# Mutations in a nanobody against a DUF3833 family protein

The binder covers a stretch of β-strands and adjoining loops on a DUF3833 family protein from Candidatus Odyssella sp., a surface where aromatic and small residues lie among charged side chains. All structures and binding outcomes described here are computed predictions, not measurements.

Target sequence: MDAISADCARLPAKALGAFAFEEFFLGSIGGSGFVEDRRGRVRRAFTVEMQGYWSGPDFVLDEVFRFRDGEIQRRSWRVTCAGGGRYWAAADDIVGFAEGTAGPGSIRWRYRLLVPVGRRKIAISFDDRMHLMDDGTLLDVSDMRKFGIRVGRLVLALARRP

Starting nanobody (VHH): QVQLVESGGGLVQTGDSLRLSCAASGRTSRIKFMGWFRQAPGKERELVAAIDGIEGSTYYADFAKGRFTISRDNAKNMLYLRMSSLKPEDTAVYYCAALVKEDTGGLRRLYTYWGQGTQVTVSS

Predicted structure:
Amino acid sequence: MDAISADCARLPAKALGAFAFEEFFLGSIGGSGFVEDRRGRVRRAFTVEMQGYWSGPDFVLDEVFRFRDGEIQRRSWRVTCAGGGRYWAAADDIVGFAEGTAGPGSIRWRYRLLVPVGRRKIAISFDDRMHLMDDGTLLDVSDMRKFGIRVGRLVLALARRP
Amino acid sequence: QVQLVESGGGLVQTGDSLRLSCAASGRTSRIKFMGWFRQAPGKERELVAAIDGIEGSTYYADFAKGRFTISRDNAKNMLYLRMSSLKPEDTAVYYCAALVKEDTGGLRRLYTYWGQGTQVTVSS
Repeated sequence: MDAISADCARLPAKALGAFAFEEFFLGSIGGSGFVEDRRGRVRRAFTVEMQGYWSGPDFVLDEVFRFRDGEIQRRSWRVTCAGGGRYWAAADDIVGFAEGTAGPGSIRWRYRLLVPVGRRKIAISFDDRMHLMDDGTLLDVSDMRKFGIRVGRLVLALARRP
Repeated sequence: QVQLVESGGGLVQTGDSLRLSCAASGRTSRIKFMGWFRQAPGKERELVAAIDGIEGSTYYADFAKGRFTISRDNAKNMLYLRMSSLKPEDTAVYYCAALVKEDTGGLRRLYTYWGQGTQVTVSS
């Protein structure tokens, strides 16, 4: 069974002068970041490697996070255009879907991620605000919330690799 | 693999209502989301509405809010789009889509499967 006929490979964000998510993330991307608790203490530092590629009309972003404590997390996003500089995305550990809204040099993603805590998974709301810097770095500051209360923050710097 | 077959398109007049249907078959137990997209001539494909099969959460494009209703019958593996107050701007091929979980070598991925599309034409 083939996924066929529909094509949003030429996402409308670029046509509107907005950040082209699929252009930045195509190919190999690397970065580093950390998670803060609600008191602003850095709790987890990590590196990340990403691979972005087209799979038919959709964009796939595979991520590998390597935390300082030795944990490795993997996630695969499937990203689809929703028209007018908007994106929607899904991954196995996302509750519902993620909504992306691109602007000039920026993209905002909002979603709920199931975060493992012990033997349980807890849904945490993420509000990722990503900005493309003049040197080509994409900086992300993500607010993490539970029941409307900020429980942490993630900071991530990403760069395309040759 | 999942197969999607749309039906219910046709020629209607401005102000009419129409219901699109999409039958899903194959490995449907792994479907995470279903949705409707449309593509008018010379335009990019755009999301119309989507529905989560577990929570029942829905999303509607701005042009669809208040006029279109997405629904899903999980027991029958059917997705519906009820369209009312149709306008000439709604003329497009409407596609059913499904996001399906697949596990390849321990990495869980979602794949999008598309139907063949059904034409909706709204005359003035």

Residues are numbered sequentially along each chain, without an antibody numbering scheme. Each round makes a mutation in the running best, initially the starting nanobody, and is judged against it.

## Round 1: E55D

For E55D, the predicted binding verdict is neutral. The CDR2 glutamate only grazes target V95, and the shorter aspartate makes no lasting contact. Elsewhere, binder A50 meets target F97, while binder Y111 leaves target R78. Shortening so marginal a side chain seems to matter little, and the starting design stands.

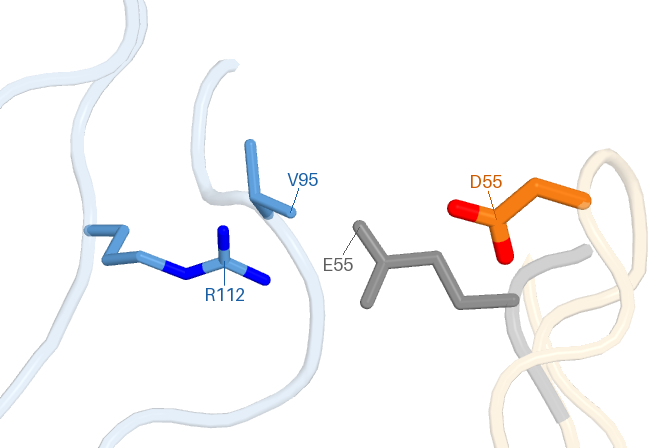
E55D beside target V95 and R112, with the old side chain gray, the new one orange and target residues blue. Throughout, dashed lines are the polar contacts of just the one model drawn; the description keeps to bonds found in a majority of the models.

## Round 2: R109Y

Introducing R109Y decreases the binder's predicted affinity. The CDR3 arginine forms a salt bridge with target D62 and hydrogen bonds to target Y53 and S76. Tyrosine lacks the charge and the spread of hydrogen-bond donors, which may be why the variant cannot be placed reliably. R109 stays.

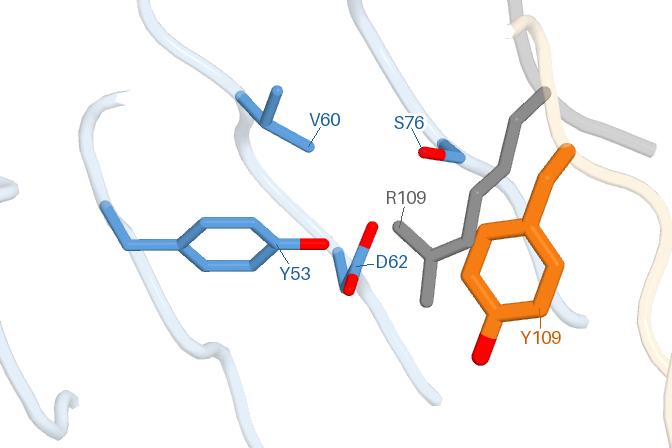
R109Y with target Y53, V60, D62 and S76.

## Round 3: Y59E

In the model, Y59E appears to compromise binding. This CDR2 tyrosine hydrogen bonds to target R86 and E99 and rests against target F97, whereas the variant has no dependable binding geometry. Glutamate removes the ring and could bring a negative charge near target E99, both plausible costs. Y59 is retained.

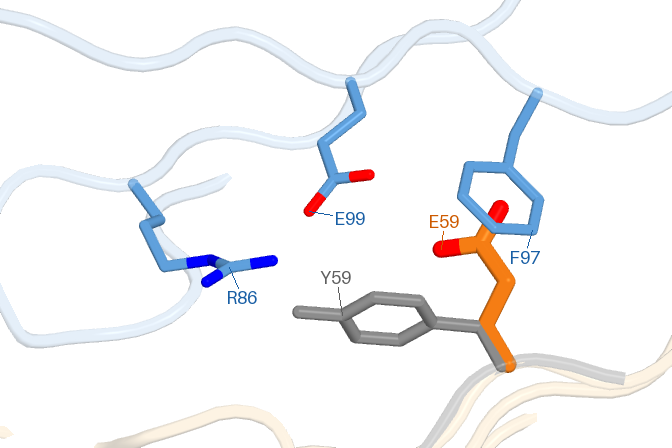
Y59E, overlaid on the earlier pose, with target R86, F97 and E99.

## Round 4: T112Q

With T112Q, predicted binding deteriorates relative to the running best. The CDR3 threonine sits against target D58 and hydrogen bonds to it. Glutamine can also donate hydrogen bonds, but its longer, more flexible chain may overshoot so close a partner. The variant's placement is uncertain, and it is dropped.

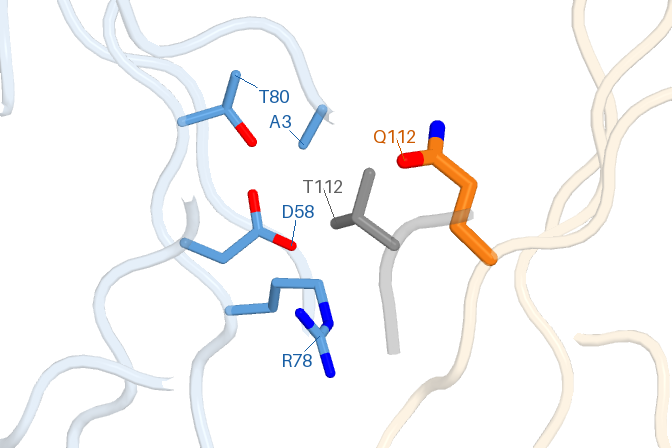
T112Q with target A3, D58, R78 and T80.

## Round 5: F33R

F33R is expected to lower affinity for the target. The CDR1 phenylalanine lies against target G96 and F97, and no convincing complex emerges with arginine. This largely nonpolar patch probably offers little compensation for burying a charge. The mutation is discarded.

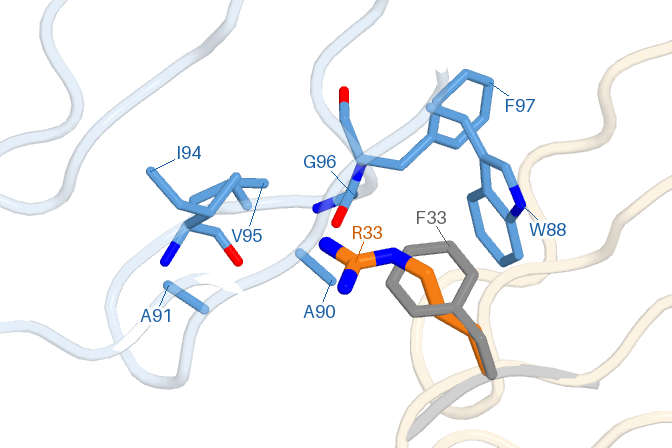
F33R, overlaid on the earlier pose, with target W88, A90, A91 and I94 through F97.

## Round 6: L110R

Once L110R is introduced, the nanobody is predicted to be a weaker binder. This CDR3 leucine nestles against target A90 and A91, while its backbone hydrogen bonds to target R78. The variant finds no reliable orientation, perhaps because a long, charged side chain fits poorly against the alanines. Leucine stays.

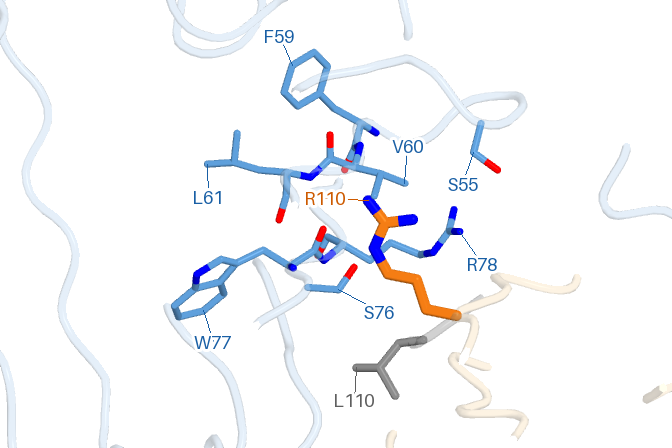
L110R, overlaid on the earlier pose, with target S55, F59 through L61 and S76 through R78.

## Round 7: Y111E

The computed verdict on Y111E is favorable. In CDR3, tyrosine merely leans on target R78, whereas glutamate forms a salt bridge with it. The binder also shifts: its F33 reaches target A90, its Y59 meets target W88 and its D62 pairs with target R86, although its F37 leaves target W88. Charge complementarity probably helps, but its effect cannot be separated from the repositioning. This variant becomes the running best.

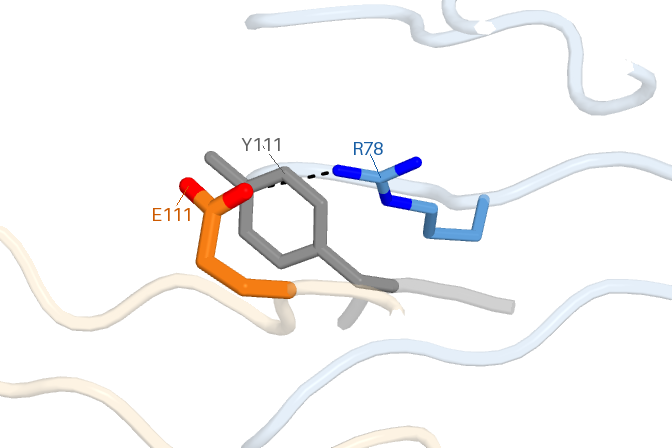
Y111E with target R78.

## Round 8: L110M

Introducing L110M reduces modelled affinity. Leucine's contacts with target A90 and A91, and its backbone bond to target R78, give way to an uncertain binding mode. Methionine is also hydrophobic, so together with the arginine result this suggests that leucine's compact, branched shape matters. L110 is kept.

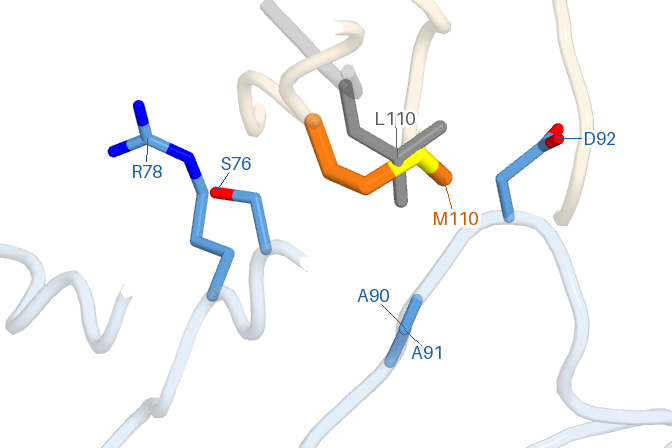
L110M with target S76, R78, A90, A91 and D92.

## Round 9: A50E

A50E appears to compromise predicted binding severely. In the running best, this CDR2 alanine sits against target W88, and the glutamate variant cannot be positioned with confidence. A larger, charged group likely crowds the tryptophan and loses access to water. The mutation is rejected.

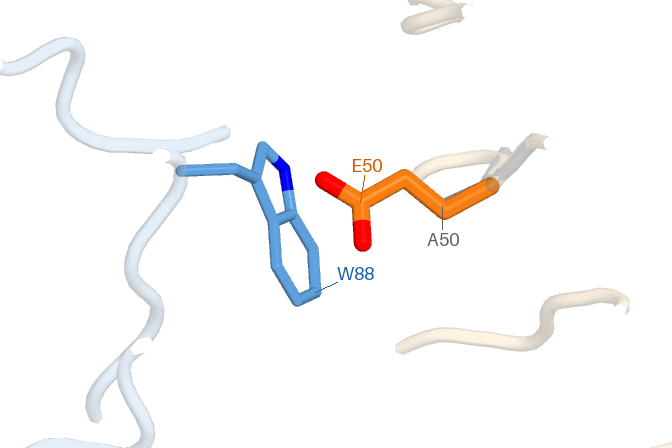
A50E, overlaid on the earlier pose, with target W88.

## Round 10: F33I

With F33I, predicted binding improves greatly over the running best. Phenylalanine by now contacts target W88, A90, G96 and F97, while isoleucine only brushes W88, A90 and G96. Binder S57 gains contact with target F97, and binder K101 loses its salt bridge to target D92.

These contacts do not explain so large a gain. One possibility, consistent with F33R, is that the site prefers a nonpolar side chain of moderate size. F33I is carried forward alongside Y111E.

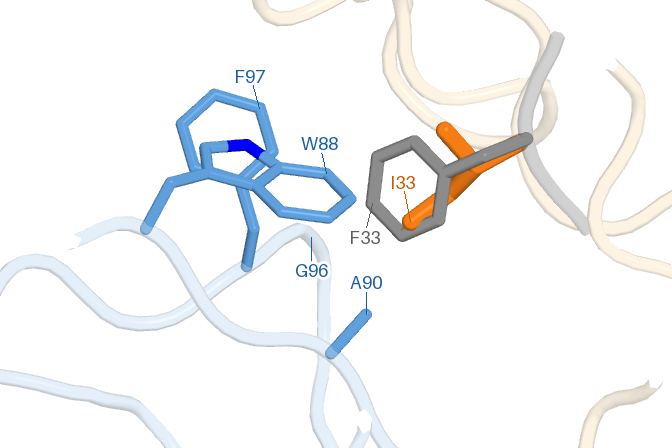
F33I with target W88, A90, G96 and F97.

## Round 11: R108H

R108H is expected to reduce affinity. The CDR3 arginine lies against target D92 and forms a salt bridge with it, despite the like charge of nearby target K121. Histidine keeps the contact but loses the ion pair, a likely cost. Binder K32 and K101 gain contacts with target D92, while binder R45, L47 and Y59 lose contacts elsewhere. R108 remains.

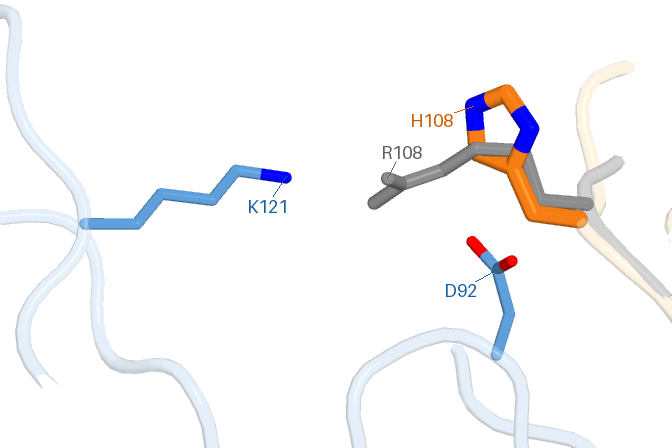
R108H with target D92 and K121.

## Round 12: R108L

With R108L in place, the nanobody becomes a weaker binder in the prediction. Leucine likewise touches target D92 without pairing with its charge. Among other shifts, binder K101 regains its salt bridge to that aspartate, and binder R109 loses close contact with target S76. Both substitutions suggest that arginine's attraction to target D92 outweighs any repulsion from target K121. The running best is unchanged.

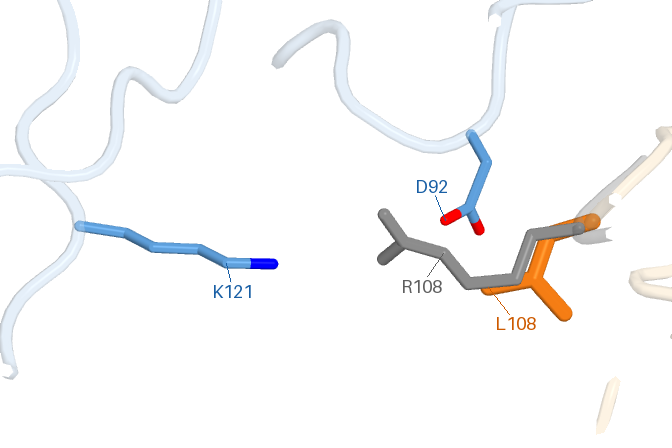
R108L with target D92 and K121.

## Round 13: T104V

The predicted verdict on T104V is neutral. Neither threonine nor the similarly sized valine engages the target persistently from this CDR3 position, so exchanging a hydroxyl for a methyl probably goes unnoticed at the interface. The mutation is not adopted.

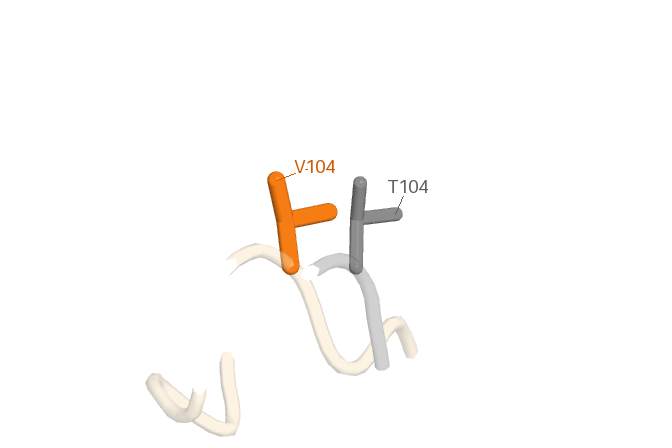
T104V, with no target residue close enough to be drawn.

## Round 14: G53L

Introducing G53L increases computed affinity. Neither glycine nor leucine at this CDR2 position holds a contact with the target. Neighboring binder D52, however, gains a hydrogen bond to the backbone of target G96, while binder L47 and S57 let go of target T80 and F97, respectively. The benefit may be indirect, with the less flexible leucine backbone steadying the loop. G53L joins the running best.

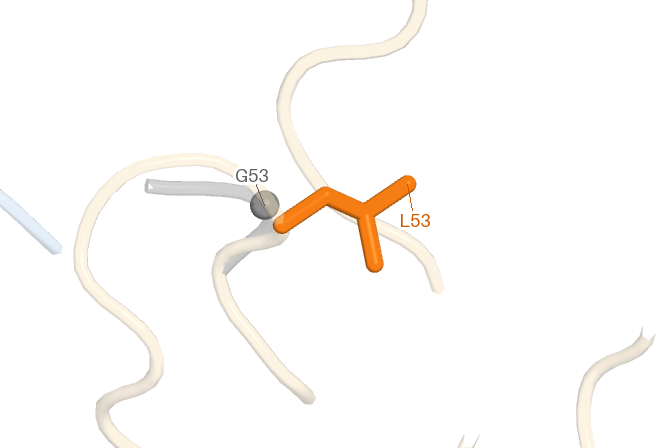
G53L, with no target residue near enough to show.

## Round 15: L110R

On the updated binder, L110R appears to undermine predicted binding heavily. Leucine now contacts target D92 as well as A90 and A91, and keeps its backbone bond to target R78. Although an aspartate is nearby, arginine again yields no trustworthy complex, supporting the inference that this site selects for leucine's shape. L110 stays.

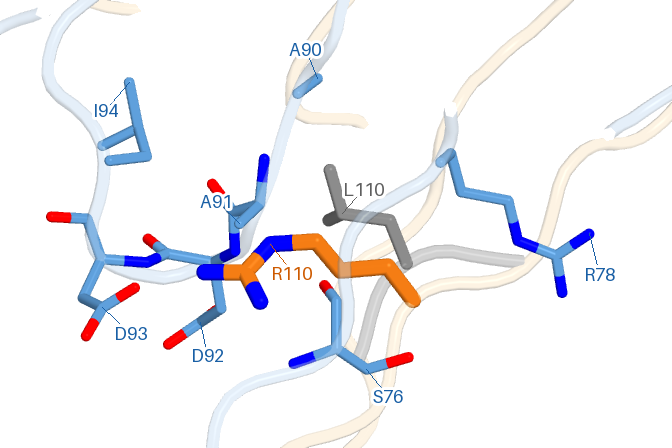
L110R, overlaid on the earlier pose, with target S76, R78 and A90 through I94.

## Round 16: L107Y

With L107Y, modelled binding improves over the running best. In CDR3, leucine touches only target R74, whereas tyrosine extends across target D62, R74, R75 and S76. A broad ring with a polar tip plausibly suits this charged strand surface better than an aliphatic chain. The mutation is kept.

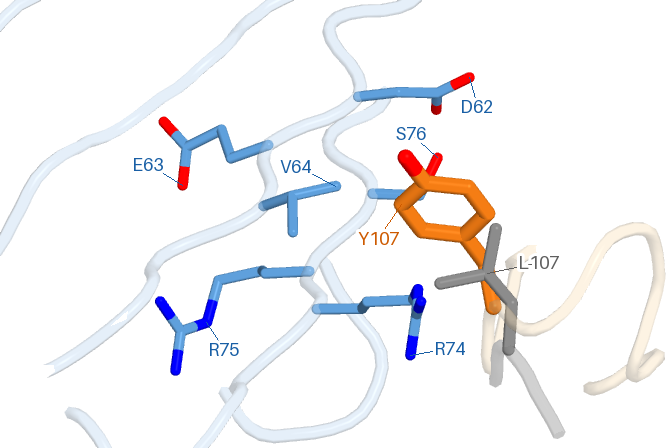
L107Y with target D62, E63, V64, R74, R75 and S76.

## Round 17: K101R

K101R is expected to leave affinity essentially intact. In the running best, the CDR3 lysine forms a salt bridge with target D92, and arginine does the same. Either positive side chain seems to serve, and K101 is retained.

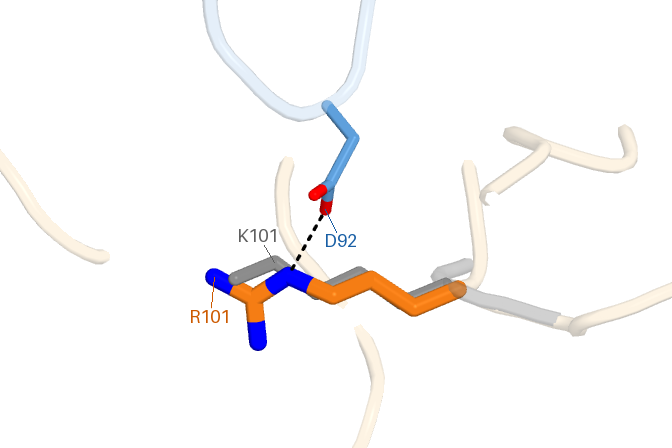
K101R with target D92.

## The resulting design

The best design overall carries F33I, G53L, L107Y and Y111E. It is predicted to bind far better than the starting nanobody, with a confidently modelled interface.

Final sequence: QVQLVESGGGLVQTGDSLRLSCAASGRTSRIKIMGWFRQAPGKERELVAAIDLIEGSTYYADFAKGRFTISRDNAKNMLYLRMSSLKPEDTAVYYCAALVKEDTGGYRRLETYWGQGTQVTVSS

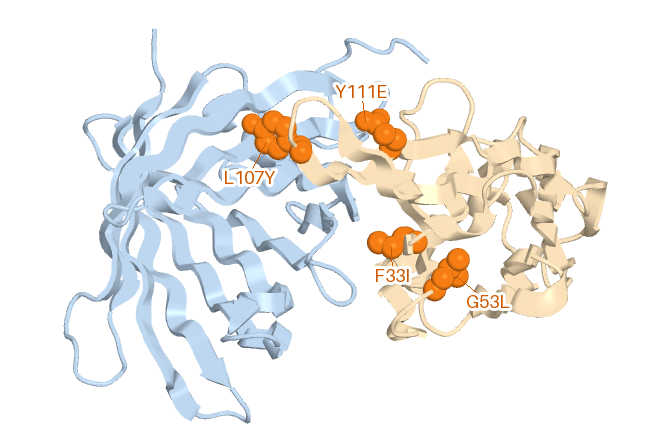
The final complex, with the target pale blue, the binder pale orange and side chains that differ from the start shown as orange spheres.

## What this target wants from a binder

The predictions favor nonpolar and aromatic side chains over target W88 and F97. In the binder, this means isoleucine at 33, where it outperforms phenylalanine, a small alanine at 50 and tyrosine at 59. Binder L110 covers target A90 and A91, and even methionine is a poorer substitute there.

Around these contacts, the predictions favor matched charges: binder R109 with target D62, binder E111 with target R78, and binder R108 and either lysine or arginine at 101 with target D92. Binder T112 supplies a short hydrogen-bond donor for target D58, and binder Y107 spreads over the strand at target R74 to S76. Leucine at binder position 53 seems to help indirectly, while the conservative changes at 55 and 104 make little difference.

The changes to avoid, by these predictions, are charged replacements at binder positions 33, 50, 59 and 110, loss of the arginines at 108 and 109, and lengthening threonine 112 to glutamine.